Interviewer: What is the target?

Designer: It is uL18, a protein of the large subunit of the bacterial ribosome. The site is a face of beta strands with neighbouring loops and a helix, mixing aromatic, polar and charged side chains.

Interviewer: The target sequence is MPTKIEARLKRKNRIRKKLSGTTERPRLTVYKSLKHIYAQVVDDTTGKTLAFASSLSKDLKGQDEGDKKADAKRVGALIAQKCKAANVEAVVFDRNGFPYHGRIAAVADAAREAGLKF

The starting binder, a nanobody, is QVQLQESGGGLVQAGGSLRLSCTYSGQTSGIIYVGWFRQAPGKERETVATIFFADNYAQYADAVKGRFTISRDNAKDTVYLEMNSLKPEDTAVYYCASSQYISSDRGFMNWGQGTQVTVSS

Backbone model:
Amino acid sequence: MPTKIEARLKRKNRIRKKLSGTTERPRLTVYKSLKHIYAQVVDDTTGKTLAFASSLSKDLKGQDEGDKKADAKRVGALIAQKCKAANVEAVVFDRNGFPYHGRIAAVADAAREAGLKF
Amino acid sequence: QVQLQESGGGLVQAGGSLRLSCTYSGQTSGIIYVGWFRQAPGKERETVATIFFADNYAQYADAVKGRFTISRDNAKDTVYLEMNSLKPEDTAVYYCASSQYISSDRGFMNWGQGTQVTVSS
Repeated sequence: MPTKIEARLKRKNRIRKKLSGTTERPRLTVYKSLKHIYAQVVDDTTGKTLAFASSLSKDLKGQDEGDKKADAKRVGALIAQKCKAANVEAVVFDRNGFPYHGRIAAVADAAREAGLKF
Repeated sequence: QVQLQESGGGLVQAGGSLRLSCTYSGQTSGIIYVGWFRQAPGKERETVATIFFADNYAQYADAVKGRFTISRDNAKDTVYLEMNSLKPEDTAVYYCASSQYISSDRGFMNWGQGTQVTVSS
């Protein structure tokens, strides 16, 4: 039977853990606004951004703004390409509290199709 | 490496208005969010409002919705907090802070020194 101190420590340790990335498996996280979608790959052990892509990027600018899912697919492909250039092969995916569907799923699916493992 | 400076605090009567300014400098190209926070004596610091730099999307604490507005002037490297219909419970030291992460739950890293807002009845 755990002591009062041990029970309190167990409750404290079960306070919600945030998904965390490492140098070997950094965190791919996403944000969506009304018009745009953003992806960032972060090494949470150093705080360093290893790759960043968005639908505002010069590489994607000029696309029809009414096709937000197509933009999300292009951002997914672009973040995977940037990860490859930075020697990042595998990530942990952090949906940043968004549901896993729509544009968020399109980013993830396109990144996987482009070779990023997660 | 990002430096933040608050200004615009002061004493104001209940029902009044103030506009706080947060001027950012240094290595500012990596800023993803700026937020306003406040801490009343004996209380924990709380989020007031945040602005996402890529598209200026703003979010507010429930206690200030409809009364406070966060905005940004890129030309002046400044984020504002316009506070209307002020109440005595808005009395606090107000801080601005920045984050380099699009995951808002990862916290804010660079903090200003704070500016006092006092709302008298």

How do they meet?

Designer: Through the binder's CDR2 and CDR3 loops. Numbering each chain sequentially, binder I102 lies among target T29, V30, Y31, Y38, A39 and Q40, while CDR2 rests on target Y31 and Y38. All the structures and outcomes here come from computation, and none from measurement.

Interviewer: Where does the F52M+S104R mutant land relative to the starting design?

Designer: Above it, by prediction, so it becomes the running best. In CDR2, binder F52 packs against target Y31 and Y38, whereas methionine keeps only Y38. In CDR3, serine just grazes target N96, whereas arginine lies against Y31. Arginine may take over that ring, but the pose shifts and neither mutation can be credited alone.

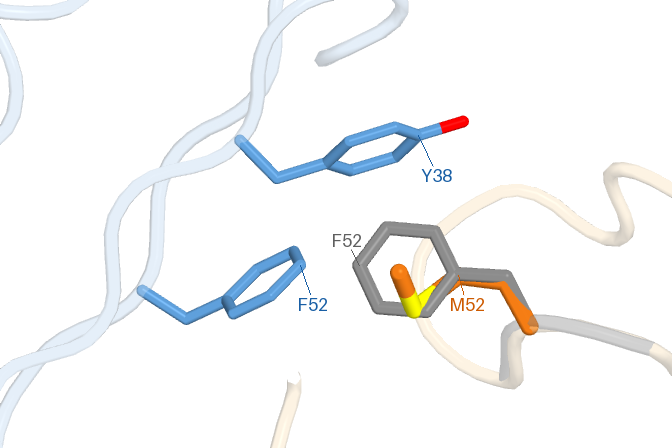
F52M near target Y38 and F52, with the old side chain gray, the new one orange and target residues blue. Here and below, any dashes link polar atoms that lie close in one sampled model; some don't hold up in repeat predictions, and the text doesn't count them.

Interviewer: Does S103N hurt binding?

Designer: No, it is predicted to help, and it carries forward. This CDR3 serine hydrogen-bonds to target T29. Asparagine keeps that bond and adds target R27, D94 and N96. Its amide both donates and accepts hydrogen bonds, which probably suits a patch containing opposite charges.

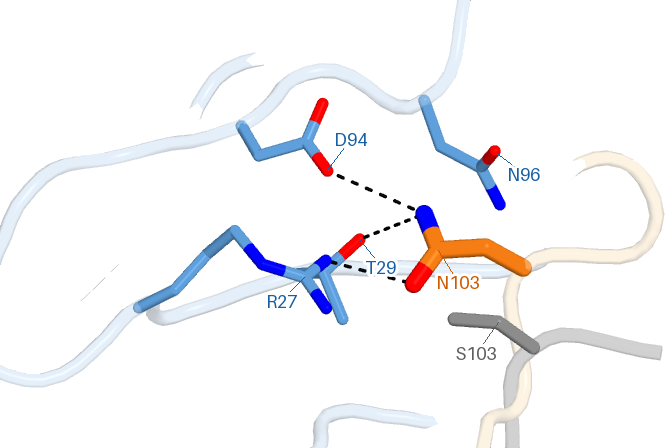
S103N with target R27, T29, D94 and N96.

Interviewer: Would Y33G make the binder better?

Designer: Probably not; it looks far worse, with no reliable pose predicted. The CDR1 tyrosine only brushes target Y31, so contacts don't explain this. Perhaps its ring supports the binder's own loops.

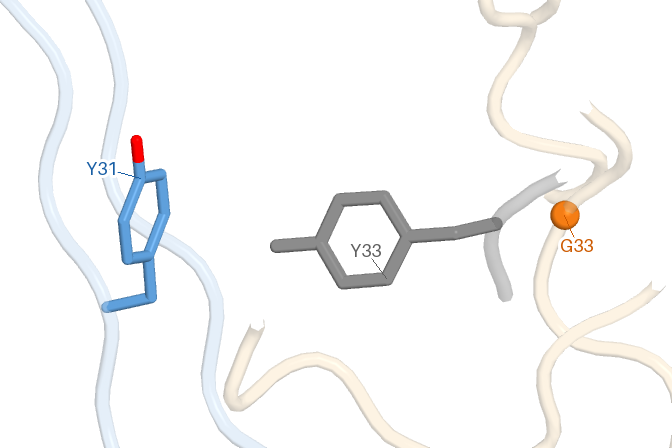
Y33G beside target Y31.

Interviewer: Is R106W a poorer binder than the running best?

Designer: Yes, far poorer in the model, which finds no convincing placement. This CDR3 arginine forms a salt bridge with target D94, hydrogen-bonds to the L19 backbone and leans on K18, despite the positive charges of K18 and R27. A bulky, neutral ring probably cannot replace those polar interactions.

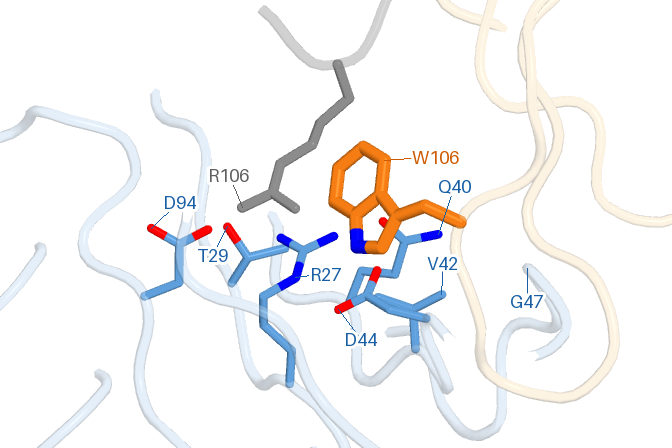
R106W laid onto the earlier pose, near target R27, D44 and D94.

Interviewer: D55Y: keep or toss?

Designer: Toss; predicted binding worsens sharply, and the pose becomes uncertain. This CDR2 aspartate hydrogen-bonds to target Y38 and packs against it. The spot may need a short hydrogen-bond acceptor, with little room for a ring.

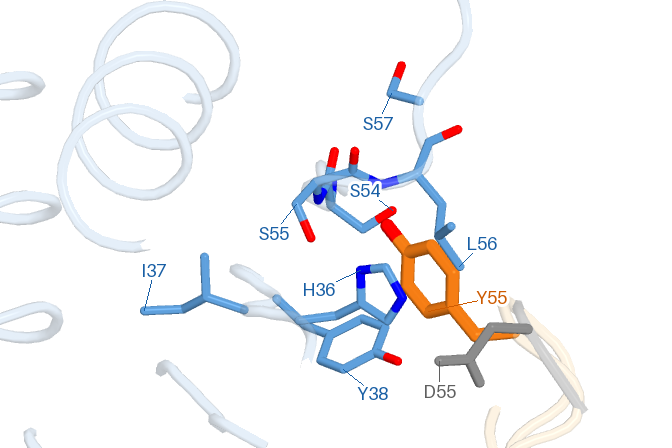
D55Y laid onto the earlier pose, near target H36, Y38 and L56.

Interviewer: Where does Y57E+D105L land relative to the running best?

Designer: Far below it in the prediction, without a trustworthy pose. Binder Y57 in CDR2 has only a glancing contact with target Y31, and D105 in CDR3 bonds through its backbone to target K18. Replacing an acid with leucine near a basic stretch of the target could be costly, but either mutation might be responsible.

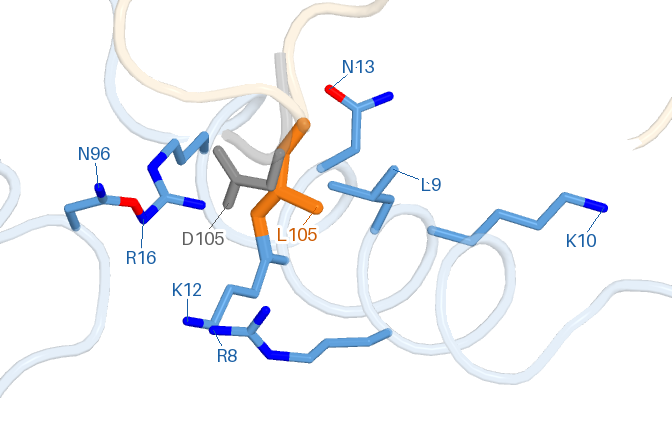
D105L near target K12, N13, R16 and N96.

Interviewer: Does R106Q hurt binding?

Designer: Yes, the predicted damage is large. Glutamine loses the salt bridge to target D94 and the bond to L19, merely skimming R27 and N96. As the pose moves, binder N103 loses its bonds to target R27 and T29, and binder D55 stops packing on target Y38. Polarity alone seems insufficient here.

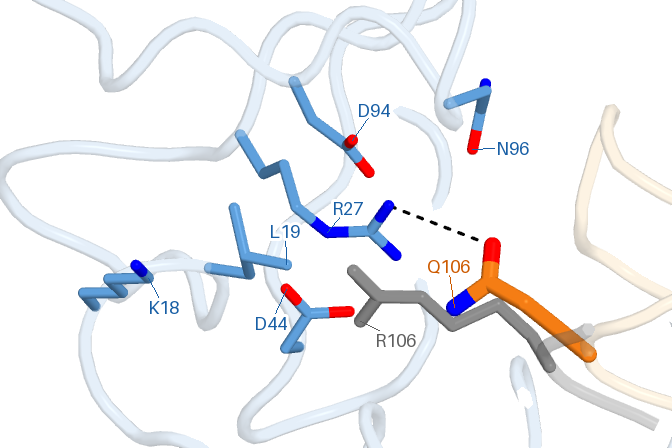
R106Q with target K18, L19, R27, D94 and N96.

Interviewer: Would N103E make the binder better?

Designer: Probably not; it is predicted to be worse. Glutamate forms a salt bridge with target R27, keeps the T29 bond and reaches K12. However, it gives up the hydrogen bonds to D94 and N96 and puts negative charge beside D94, which likely outweighs the gain.

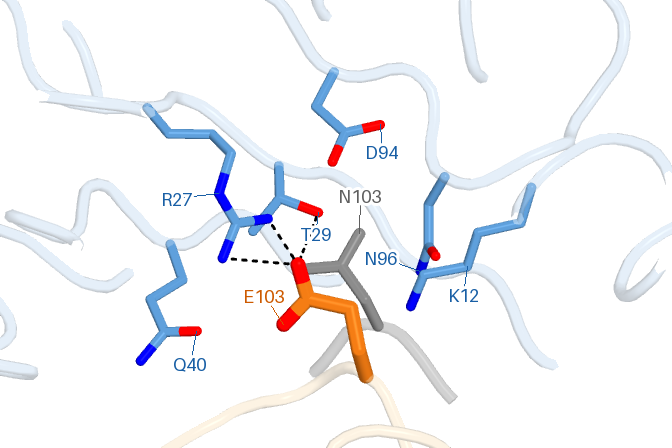
N103E with target K12, R27, T29, D94 and N96.

Interviewer: Is R106E a poorer binder than the running best?

Designer: Yes, poorer as modelled, though less severely than with glutamine or tryptophan. Glutamate trades the salt bridge to target D94 for one to R27, perhaps a partial compensation. The pose shifts, and although binder I102 reaches target F52, binder N103 again loses its bonds to R27 and T29.

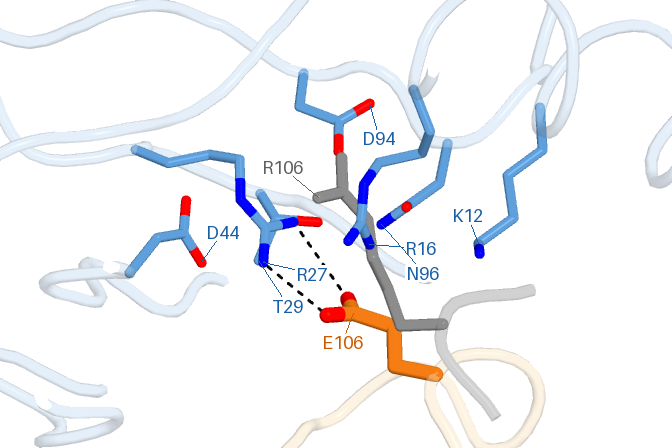
R106E near target R16, R27, T29 and D94.

Interviewer: F108R: keep or toss?

Designer: Keep; predicted binding improves, giving a new running best. The CDR3 phenylalanine has no lasting target contact, and arginine comes near the like-charged target R27, which doesn't explain a gain. The shifted pose might: binder Y57 now packs on target H36 and L56, and binder R104 on target Y31. Meanwhile binder R106 leaves target K18 and L19, and binder D55 loses its packing on target Y38.

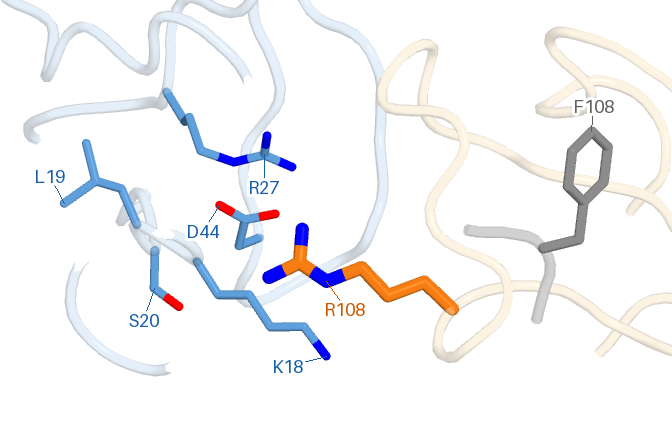
F108R near target K18, R27 and D44, with the old binder laid onto the new pose.

Interviewer: Where does A54P+Y57S land?

Designer: Far below the running best, as computed. In CDR2, proline touches target F52 just as alanine does, while serine keeps target L56 but loses H36. The pose moves, breaking bonds from binder Q59 to target Y31 and from binder N103 to target R27. Proline's rigidity or the missing ring could be the cause.

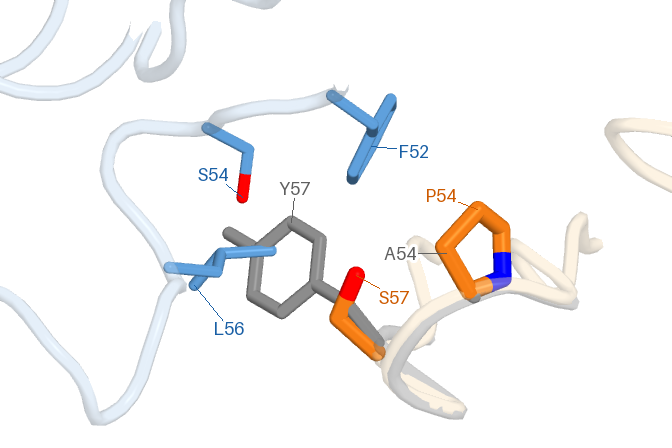
A54P+Y57S near target F52, S54 and L56, with the old binder laid onto the new pose.

Interviewer: Does D55Q hurt binding?

Designer: Yes, the model says it does. Glutamine still rests on target L56 but loses aspartate's hydrogen bond to Y38, and a new contact between binder I102 and target F52 doesn't make up for it. Together with the tyrosine result, this suggests a preference for a short, acidic side chain.

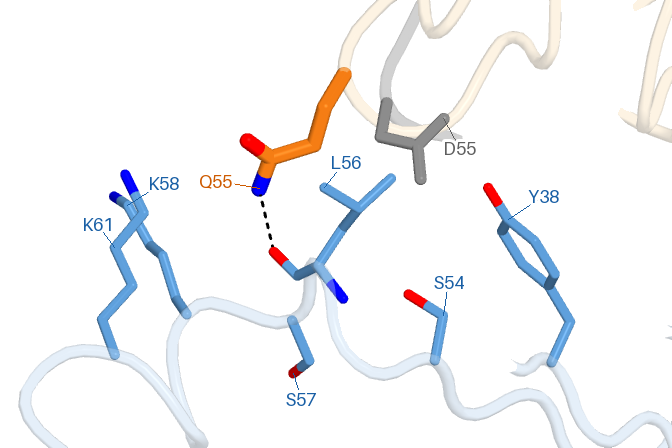
D55Q near target Y38, S54 and L56.

Interviewer: Would Y57R make the binder better?

Designer: Probably not; the prediction is far worse and settles on no dependable pose. Tyrosine packs against target H36 and L56. Arginine would bring positive charge toward a loop that carries target K35, which may be unfavorable.

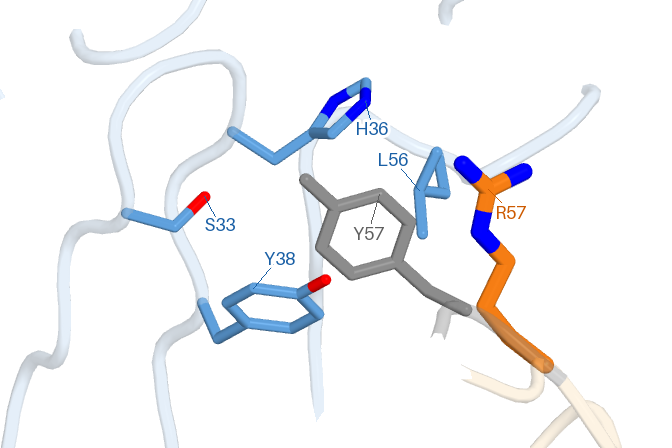
Y57R near target S33, H36, Y38 and L56.

Interviewer: Is N103D a poorer binder than the running best?

Designer: Yes, poorer by prediction. Aspartate is nearly asparagine's shape and forms a salt bridge with target R27, but it loses the bonds to T29, D94 and N96 and sits near D94's negative charge. As with glutamate, the missing hydrogen-bond donor and the repulsion probably matter.

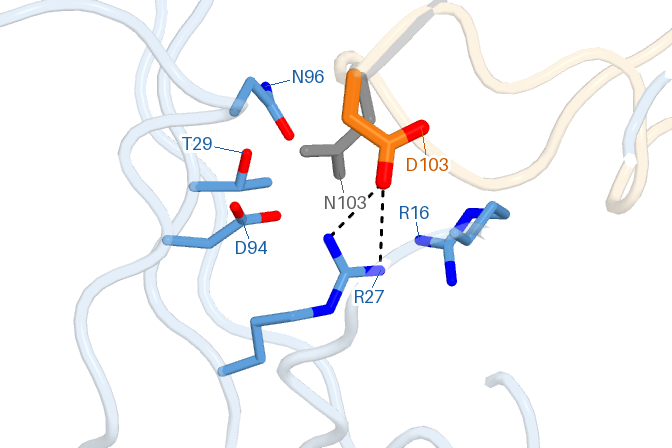
N103D with target R27, T29, D94 and N96, the old binder laid onto the new pose.

Interviewer: I102L: keep or toss?

Designer: Keep; modelled binding improves, and this is now the running best. Leucine retains isoleucine's packing across the target strands and its backbone bond to Q40, and also reaches target F52. Branching farther from the backbone may fit this surface better. Binder D55 regains packing on target Y38, binder Y57 swaps target L56 for S33, and binder N103 loses some packing on target T29.

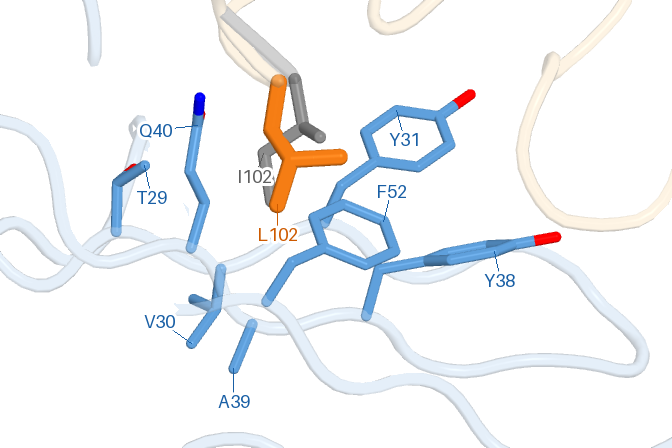
I102L among target T29, V30, Y31, Y38, A39, Q40 and F52.

Interviewer: Where does Y101R land relative to the running best?

Designer: Far below it, the model predicts. This CDR3 tyrosine covers target V42 and G47. Arginine abandons both and approaches the positive target R27, while neighbouring binder Q100 loses its hold on G47. A flat ring seems to suit that uncharged patch much better.

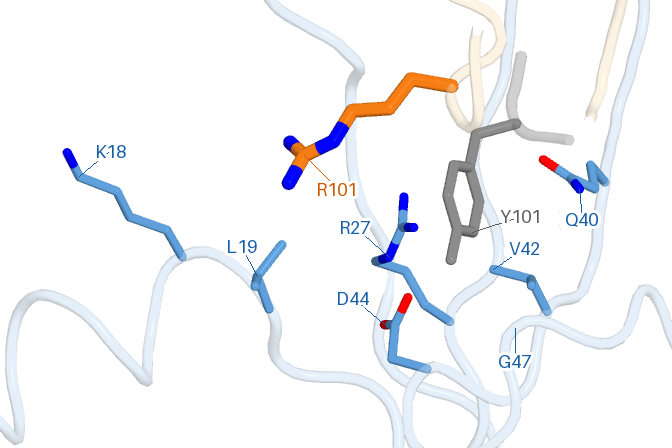
Y101R near target R27, V42, D44 and G47.

Interviewer: Does R104Y hurt binding?

Designer: No, predicted binding is essentially unchanged, so arginine stays. Arginine packs against and hydrogen-bonds to target Y31. Tyrosine instead meets target I5, E6 and L9, bonding to E6, which also engages binder T47 and R106. One set of contacts apparently offsets the other.

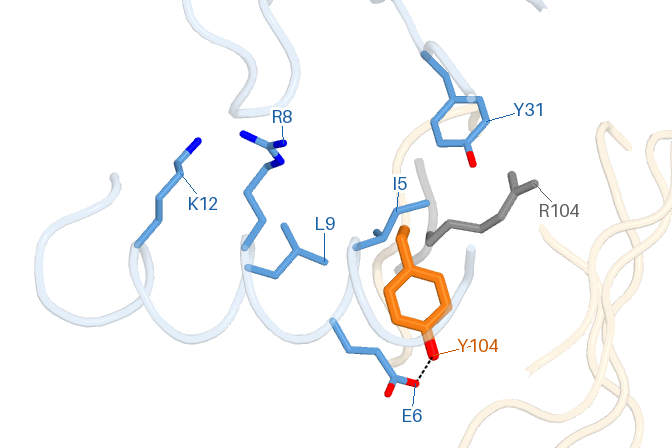
R104Y with target I5, E6, L9 and Y31.

Interviewer: Would Y57D make the binder better?

Designer: Probably not; it looks unchanged in the prediction, and tyrosine stays. Tyrosine packs on target S33 and H36, while aspartate keeps H36 and hydrogen-bonds to S33. So a ring appears dispensable here, which cautions against blaming position 57 for the results of the earlier paired mutations.

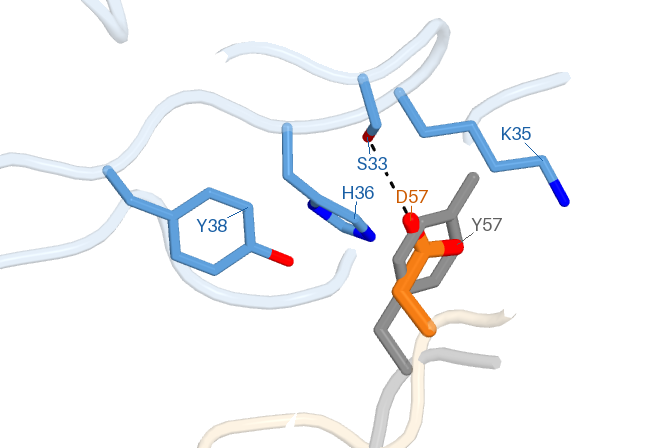
Y57D with target S33, K35, H36 and Y38.

Interviewer: Which design is best overall?

Designer: The one carrying F52M+I102L+S103N+S104R+F108R. It is predicted to bind far better than the start, with a confidently modelled interface.

Its sequence is QVQLQESGGGLVQAGGSLRLSCTYSGQTSGIIYVGWFRQAPGKERETVATIMFADNYAQYADAVKGRFTISRDNAKDTVYLEMNSLKPEDTAVYYCASSQYLNRDRGRMNWGQGTQVTVSS

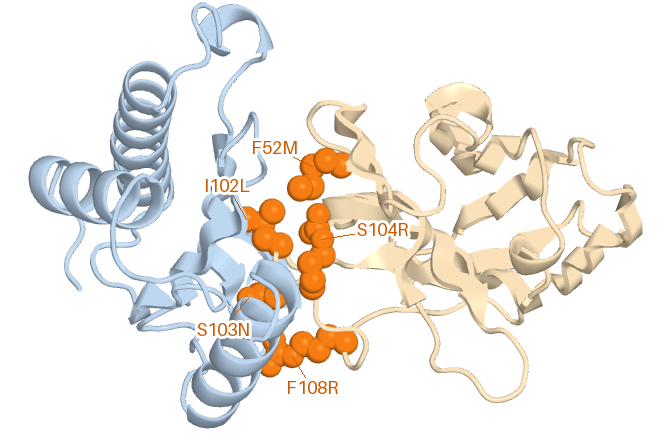
The final complex, with the target pale blue, the binder pale orange and side chains that differ from the start as orange spheres.

Interviewer: What does this target want from a binder?

Designer: The predictions favor a CDR3 laid across the strands. It has an aromatic at 101 over target V42 and G47, leucine at 102 reaching from target T29 to F52, and a neutral amide at 103 linking target R27, T29, D94 and N96. The backbones of binder Q100 and L102 bond to target Q40.

Around that core, position 104 accepts arginine or tyrosine. In the final model, binder D105 pairs with target R16 and binder R108 with target D44. Arginine is favored at 106 too, though its replacements are all judged in an earlier pose and it is not among the final contacts. In CDR2, binder M52 covers target Y31 and Y38, position 55 favors aspartate against target Y38, and 57 accepts tyrosine or aspartate beside target S33 and H36.

The predictions argue against acids at 103, arginine at 57 or 101, larger neutral side chains at 55, and glycine in place of binder Y33. Above all, a salt bridge to target R27 appears to be a poor bargain when it costs the hydrogen bonds around binder N103.